Target, a putative quinol monooxygenase from Phyllobacteriaceae: MTSTVGWFIQAEIRSGKLDALKDLISEMCARSRDNEPGTIAYEWLISADGTTGHLHERYADSDAALTHLASFGENFAERFMPLVGALNMSVYGSPSEALSRELADMEPVYFEKVDGFAR

Starting antibody Fv, with VH and VL each numbered sequentially: VH: QVQLQQSGPGLVKPSQTLSLTCGISGDSITEPFIFWNWLRQSPSRGLEWLGRTLPGSSVLNDYAVSMKSRITINPDTSRNQFSLQLNSVTPEDTAVYYCARLEIGFLGVNKPKMDVWGRGTLVTVSS VL: QSVLTQPPSASGTPGQRVTISCSGSSSNIGTFSVNWYQQVPGKPPKLLIYYSNKRPSGVSDRFSGSKSGTSASLAISGLQSEDEADYYCEALDKSLDERVFGGGTKLTVL

Here is the predicted structure of the unmutated complex.
């Protein structure tokens, strides 16, 4: 239960792409909600000026995270990447070596869990 | 170097279950970002995607809508293979069946492609 | 009843350039990249083009792909007798959540 992994992504939203991104976010949330029981949390937030997106994700384990990333790569990556500019990633918990390898291209900053809970 | 070896009977009677197996060499069925697919081909319908599996603790299976009620794809990680079962077959299910590896990308770095195919298995459904 | 539409046949003479079209919709080619496969009779399909315009290692640069709007095109330059085969386009479809294929184009080298 507490061997979860997660991450935060900050995304620059390209000028003129906010509405398209919101539509894609709705699709991404629905697909993960309906098909990924191991994706515990998947939350998108947009800054008031519409220029910055925040994404908070939490997974039951590294295999659940890898499953989500494979689905994202097939279904959404080609549609998502043109809508955003710079991406910055912070990874939480103890990701497996396989997961860390797949995340390496994002050059994430890694944080170990010290304490906490979620309901 | 990755190769797919298909096996299974070539003749199946109507109303029975078609069963095929695809063995994998040179790659692991649990390799991340690899979907393992079944397809078929007939003169009347051409190439049809039937479904796929992504094995792991969070197994992700998807099936073509027209096949969902009759199809099962099962990974077997201990034997490094995956199977197709298609129930209640009719002569319309006569086709050459293929397994194929779909390599996908994350964040647009790798691009989805079916780069390795099995040799095909002709399955005839006949009385 | 293929989701993607290809001409059923195409032809050319050795040395010529031939194009094969693939027509789809906003839910597939308009959204996702296109792959192309070559199939010689009696053999499985072979990946020829991926990501609409990329060649895998070992595929001649005589083959090229492009995509515009909801249509894709495969071009074969310097046509050779060995290019005689069936050619299929393929893409993901977001409405079906399926990979969809064209009906195939039989290329004849005259």
């Amino acid at each position: 239960m507490t061997s979860t992994v997660g991450w935060f992504i900050q995304a620059e939203i390209r000028s003129g792409k906010l509405d398209a991104l919101k539509d894609l976010i709705s699709e991404m949330c629905a697909r993960s909600r309906d098909n990924e029981p191991g994706t515990i949390a998947y939350e998108w937030l947009i800054s008031a000026d519409g220029t910055t997106g925040h994404l908070h994700e939490r997974y039951a384990d590294s295999d659940a995270a890898l499953t989500h990333l494979a689905s994202f790569g097939e279904n959404f990556a080609e549609r998502f990447m043109p809508l955003v500019g710079a991406l910055n990633m912070s990874v939480y918990g103890s990701p497996s070596e396989a997961l860390s390898r797949e995340l390496a291209d994002m050059e994430p900053v890694y944080f170990e869990k010290v304490d906490g809970f979620a309901r | 170097q990755v190769q797919l070896q298909q096996s299974g009977p070539g003749l199946v009677k109507p109303s029975q279950t078609l069963s095929l197996t695809c063995g994998i060499s040179g790659d692991s069925i649990t390799e991340p970002f690899i979907f393992w697919n079944w397809l078929r081909q007939s003169p009347s319908r051409g190439l049809e995607w039937l479904g796929r599996t992504l094995p792991g603790s969070s197994v992700l299976n998807d099936y073509a809508v027209s096949m969902k009620s009759r199809i099962t794809i099962n990974p077997d990680t201990s034997r490094n293979q995956f199977s197709l079962q298609l129930n209640s077959v009719t002569p319309e299910d006569t086709a050459v069946y293929y397994c194929a590896r779909l390599e996908i990308g994350f964040l647009g770095v790798n691009k989805p492609k079916m780069d390795v195919w099995g040799r095909g298995t002709l399955v005839t459904v006949s009385s | 009843q293929s989701v993607l539409t290809q001409p059923p046949s195409a032809s050319g003479t050795p040395g010529q350039r031939v194009t094969i079209s693939c027509s789809g919709s906003s839910s597939n080619i308009g959204t996702f990249s296109v792959n192309w496969y070559q199939q010689v009779p009696g053999k499985p399909p072979k990946l020829l083009i991926y990501y609409s315009n990329k060649r895998p290692s070992g595929v001649s640069d005589r083959f090229s792909g492009s995509k515009s709007g909801t249509s894709a095109s495969l071009a074969i330059s310097g046509l050779q007798s060995e290019d005689e085969a069936d050619y299929y386009c393929e893409a993901l479809d977001k409405s079906l959540d399926e990979r969809v294929f064209g009906g195939g184009t039989k290329l004849t080298v005259l």

All structures and effects on binding were computed, and none has been tested experimentally.

## Mutant 1

With VH F35H, the Fv was predicted to bind more loosely than the starting design, which served as the reference. In CDR-H1, F35 had packed against target A70 and E74. Histidine's smaller, more polar ring may have covered this patch less well, although the mutant could not be placed reliably.

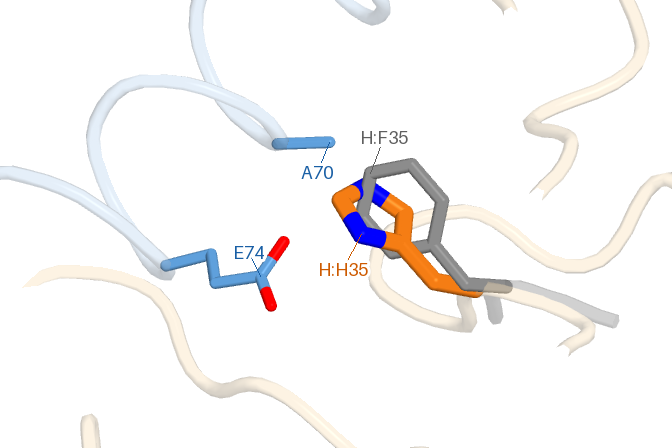
VH F35H near target A70 and E74, with the old side chain in gray, the new one in orange and target residues in blue. Throughout, dashed lines are the polar contacts of just the one model drawn; the description keeps to bonds found in a majority of the models.

## Mutant 2

The VL T31D/F32A/R99D mutant was predicted to bind worse. T31 and F32 in CDR-L1 had rested against target R79, while R99 in CDR-L3 formed a salt bridge with target E74. The new contacts were uncertain, but losing a ring and putting an acid near a glutamate were both plausible costs.

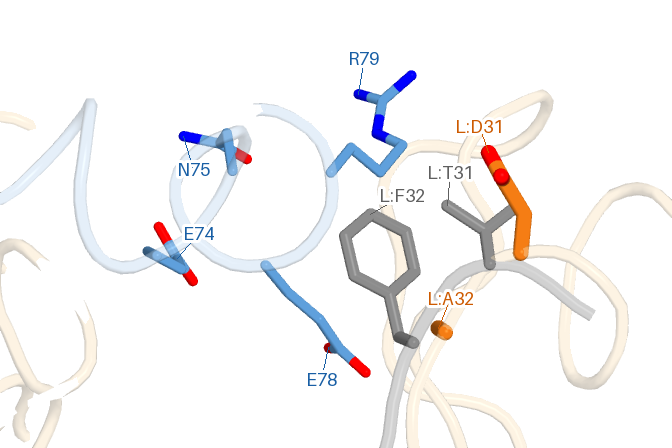
VL F32A and T31D with target E74, N75, E78 and R79.

## Mutant 3

The modeled effect of VH F35Y and I104L with VL R99H was detrimental. VH F35 and I104 had both contacted target A70 and E74. Mostly uncharged histidine would be a poor substitute for arginine opposite E74, but no dependable structure emerged and the edits could not be separated.

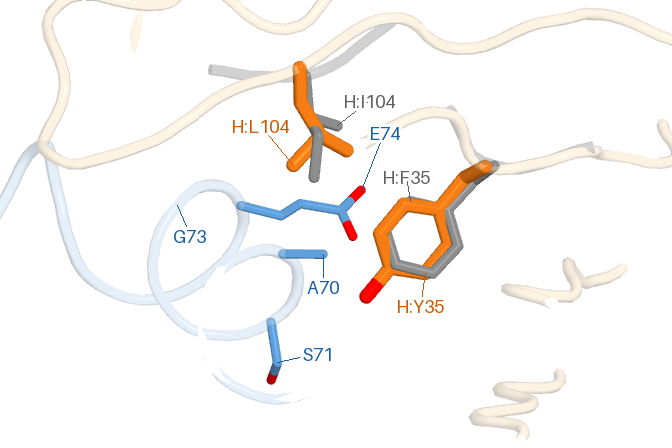
VH I104L and F35Y with target A70, S71, G73 and E74.

## Mutant 4

VL Y51G with R99D loosened predicted binding. Glycine removed the CDR-L2 ring that had lain against target E78, and aspartate again reversed the charge facing target E74. Either could have contributed, though the binding geometry was unresolved.

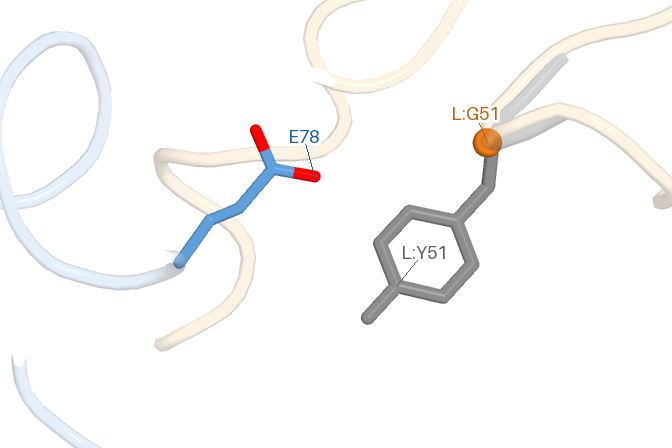
VL Y51G near target E78, with the mutant overlaid on the reference pose.

## Mutant 5

The mutant combining VH F33Y and L60G with VL Y51K was expected to bind worse. VH F33 had packed against target L69, A70 and E102, VH L60 against target T67, and VL Y51 against target E78. Added polarity or lost packing might explain the result, but the new arrangement was uncertain.

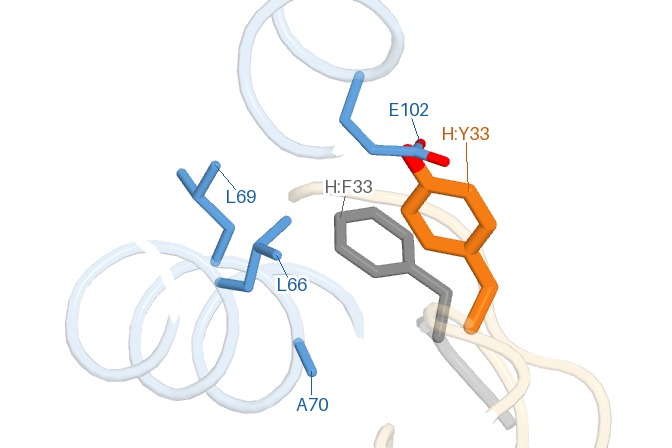
VH F33Y near target L66, L69, A70 and E102, overlaid on the reference pose.

## Mutant 6

VH L107G with VL F32E and L92A was computed to be detrimental. In CDR-H3, L107 had covered hydrophobic target residues F72, M81 and M106. VL F32 had met target R79, and VL L92 only grazed target E74 and N75. Every edit removed nonpolar surface, a plausible cost, though no reliable complex was obtained.

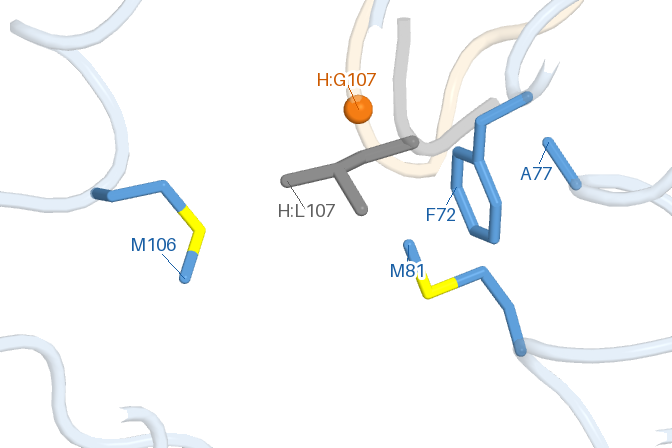
VH L107G with target F72, A77, M81 and M106.

## Mutant 7

With VH R52Y and VL T31Y, predicted binding was about the same, and the reference was kept. VH R52 had paired with target E74 while lying near the like-charged target R31, and VL T31 had contacted target R79. Losing both attraction and repulsion may have balanced out, but the tyrosines' positions were uncertain.

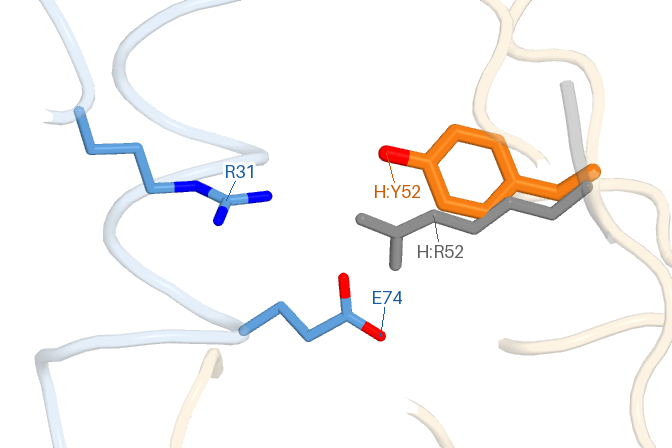
VH R52Y near target R31 and E74, overlaid on the reference pose.

## Mutant 8

The VL S33V mutant was predicted to bind far better and became the reference. This CDR-L1 serine had hydrogen-bonded to target E78, whereas valine packed against it. Elsewhere, VH R52 added packing on target E74, VH S58 shifted its packing from target T67 to P37, and VL D97 lost its salt bridge to target R31. Nonpolar contact with the glutamate apparently outweighed the hydrogen bonds, which at an exposed site compete with water.

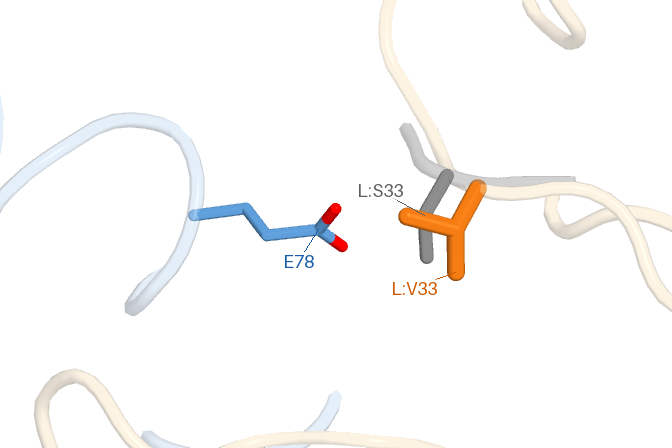
VL S33V with target E78.

## Mutant 9

The modeled effect of VH F106I was strongly detrimental. This CDR-H3 phenylalanine had packed against target L69 and F72, and the mutant could not be positioned with confidence. Isoleucine is also hydrophobic, so the ring's reach or flat shape probably mattered.

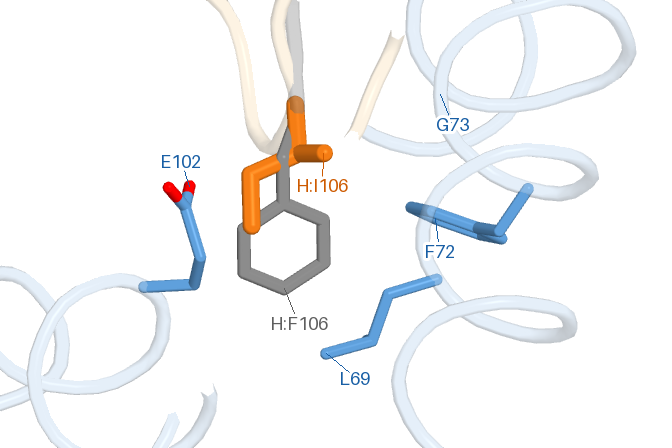
VH F106I with target L69, F72, G73 and E102.

## Mutant 10

With VH F33L, F35Y and L60A, predicted binding was far tighter, and this mutant became the reference. L33 kept the contacts with target L69, A70 and E102 and added L66. Y35 retained target A70 but left E74, while A60 withdrew from target N35 and only brushed T67.

Elsewhere, VH P32, VH I104 and VL F32 gained packing on target E102, G73 and N75, respectively. VH R52 moved away from target R31 and stopped packing on target E74, and VH L54 left target A70. Better seating against the helices and less repulsion may have helped, but no single edit could be credited.

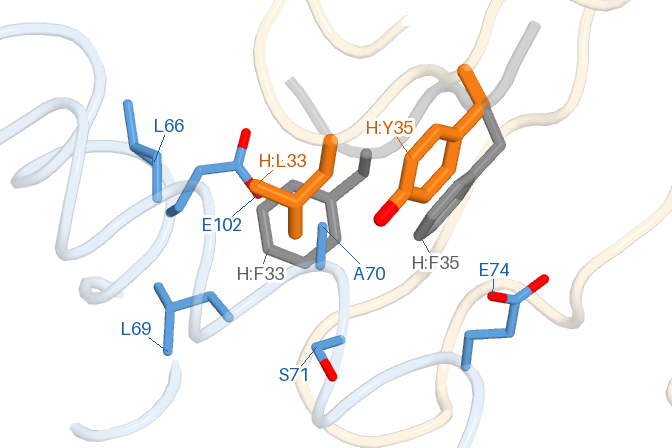
VH F33L and F35Y with target L66, L69, A70, S71, E74 and E102.

## Mutant 11

The VL F32N mutant was predicted to bind worse. The ring had packed against target N75, whereas asparagine only skimmed E74 and N75. VH L33 also lost target L66. A new salt bridge between VL K94 and target E27 apparently did not offset the lost packing.

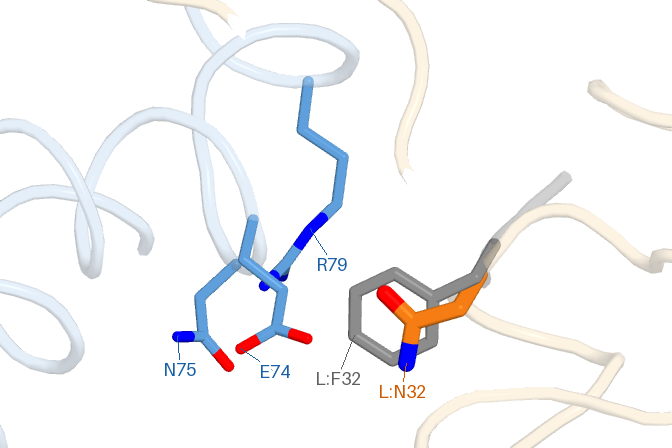
VL F32N with target E74, N75 and R79.

## Mutant 12

VH P32W was computed to be highly detrimental. The compact CDR-H1 proline had fitted against target L66 and E102. Tryptophan may have crowded this site or altered the loop's shape, though the model was too uncertain to tell.

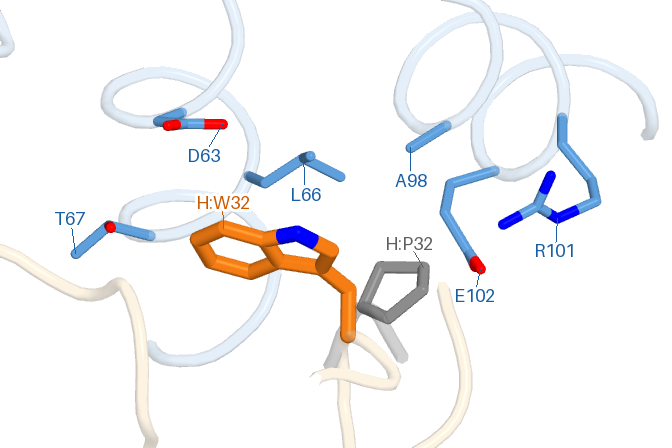
VH P32W with target L66, E102 and neighboring residues.

## Mutant 13

VH L54I and G105R with VL L92S gave much looser predicted binding. VH I54 still packed against target T67, and VH R105, like glycine, scarcely reached target G73. VL S92 gave up leucine's packing on target E74 and N75. That loss, or strain from replacing a loop glycine, may have outweighed new hydrogen bonds from VH P55 and N110 to target T67 and G73, respectively.

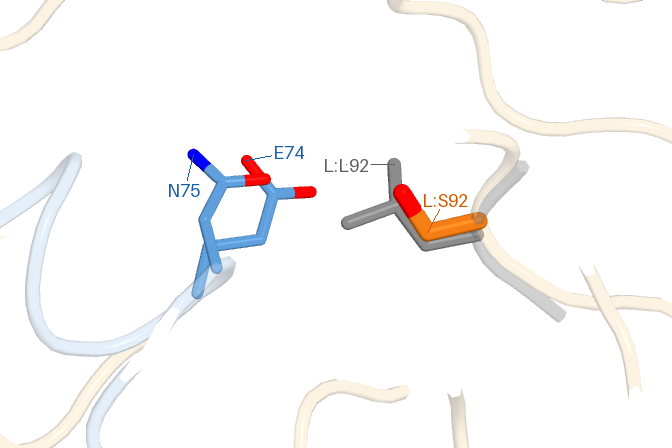
VL L92S with target E74 and N75.

## Mutant 14

The VH V109K/P112N mutant was predicted to bind better and became the reference. In CDR-H3, valine had made no stable contact, whereas lysine packed against target D105 and formed a salt bridge with it. N112 kept little of proline's contact with target E74, and VL L92 lost target N75. The new charge pair was the likeliest benefit, although neither edit was tested alone.

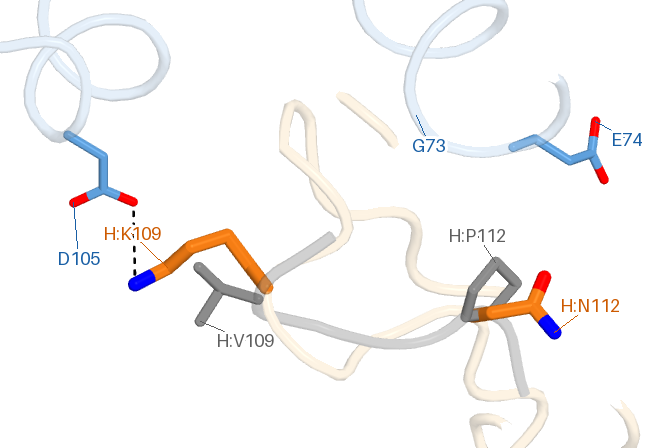
VH P112N and V109K with target G73, E74 and D105.

## Mutant 15

The modeled effect of VH L54W and K109Q with VL F32Y was strongly detrimental. VH W54 packed against target L66 instead of T67, neutral VH Q109 lost the salt bridge to target D105, and VL Y32 stayed on target N75. VH S57 also lost hydrogen bonds to target D61 and D63, VH L33 left target L69, and VH R52 again approached target R31. Both the missing charge and a bulkier CDR-H2 could have contributed.

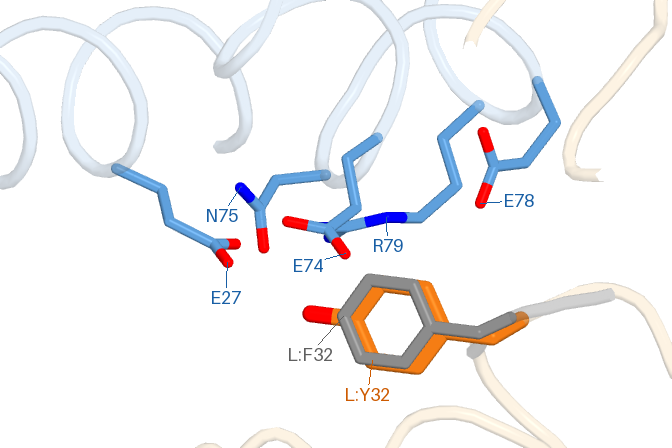
VL F32Y with target E27, E74, N75, E78 and R79.

## Mutant 16

With VH G56T, predicted binding was essentially unchanged, and the edit was not kept. Glycine had only grazed target D63, while threonine packed against it and hydrogen-bonded to target T67. However, neighboring VH S57 in CDR-H2 lost its hydrogen bonds to target D61 and D63, suggesting an even trade.

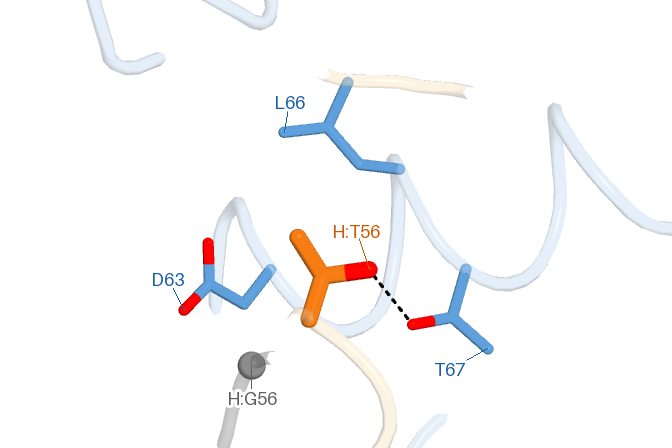
VH G56T with target D63, L66 and T67.

## Mutant 17

The VL F32N mutant of the current reference was predicted to bind far worse. Packing on target N75 again gave way to glancing contacts, despite a new salt bridge between VL K67 and target E78. The contacts did not explain why the penalty exceeded that in mutant 11.

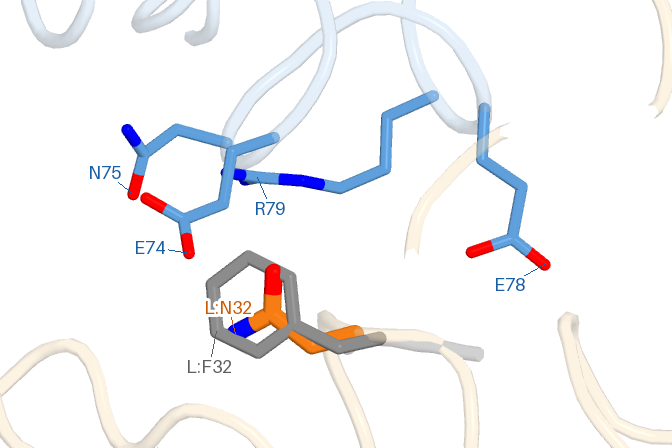
VL F32N with target E74, N75, E78 and R79.

## Overall design and target preferences

Mutant 14 ranked best, with a confidently modeled interface and far better predicted binding than the start. It carried VH F33L, F35Y, L60A, V109K and P112N, plus VL S33V.

Final sequence: VH: QVQLQQSGPGLVKPSQTLSLTCGISGDSITEPLIYWNWLRQSPSRGLEWLGRTLPGSSVANDYAVSMKSRITINPDTSRNQFSLQLNSVTPEDTAVYYCARLEIGFLGKNKNKMDVWGRGTLVTVSS VL: QSVLTQPPSASGTPGQRVTISCSGSSSNIGTFVVNWYQQVPGKPPKLLIYYSNKRPSGVSDRFSGSKSGTSASLAISGLQSEDEADYYCEALDKSLDERVFGGGTKLTVL

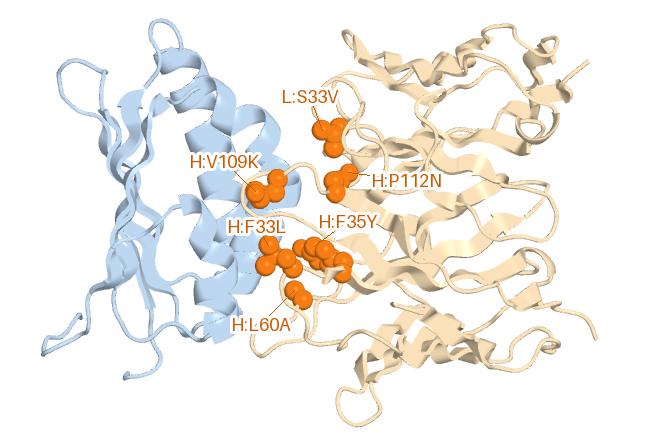
The whole final complex, with the target in pale blue, the Fv in pale orange and side chains that differ from the start as orange spheres.

The predictions favored close, largely nonpolar packing on the target's helices. Single edits gave the clearest evidence: valine at VL 33 against target E78, phenylalanine at VL 32 against target N75, phenylalanine at VH 106 against target L69 and F72, and compact proline at VH 32 against target L66 and E102. With support only from combined edits, they also favored VH L33, Y35 and I104 around target A70, VH L107 on target M106, and positive charges at VH 109 and VL 99 facing target D105 and E74, respectively.

The predictions argued against shrinking the aromatic side chains at VH 35, VH 106 and VL 32 or placing a bulky ring at VH 32. New hydrogen bonds and salt bridges brought no predicted gain when they came at the cost of these packing contacts or merely displaced existing bonds.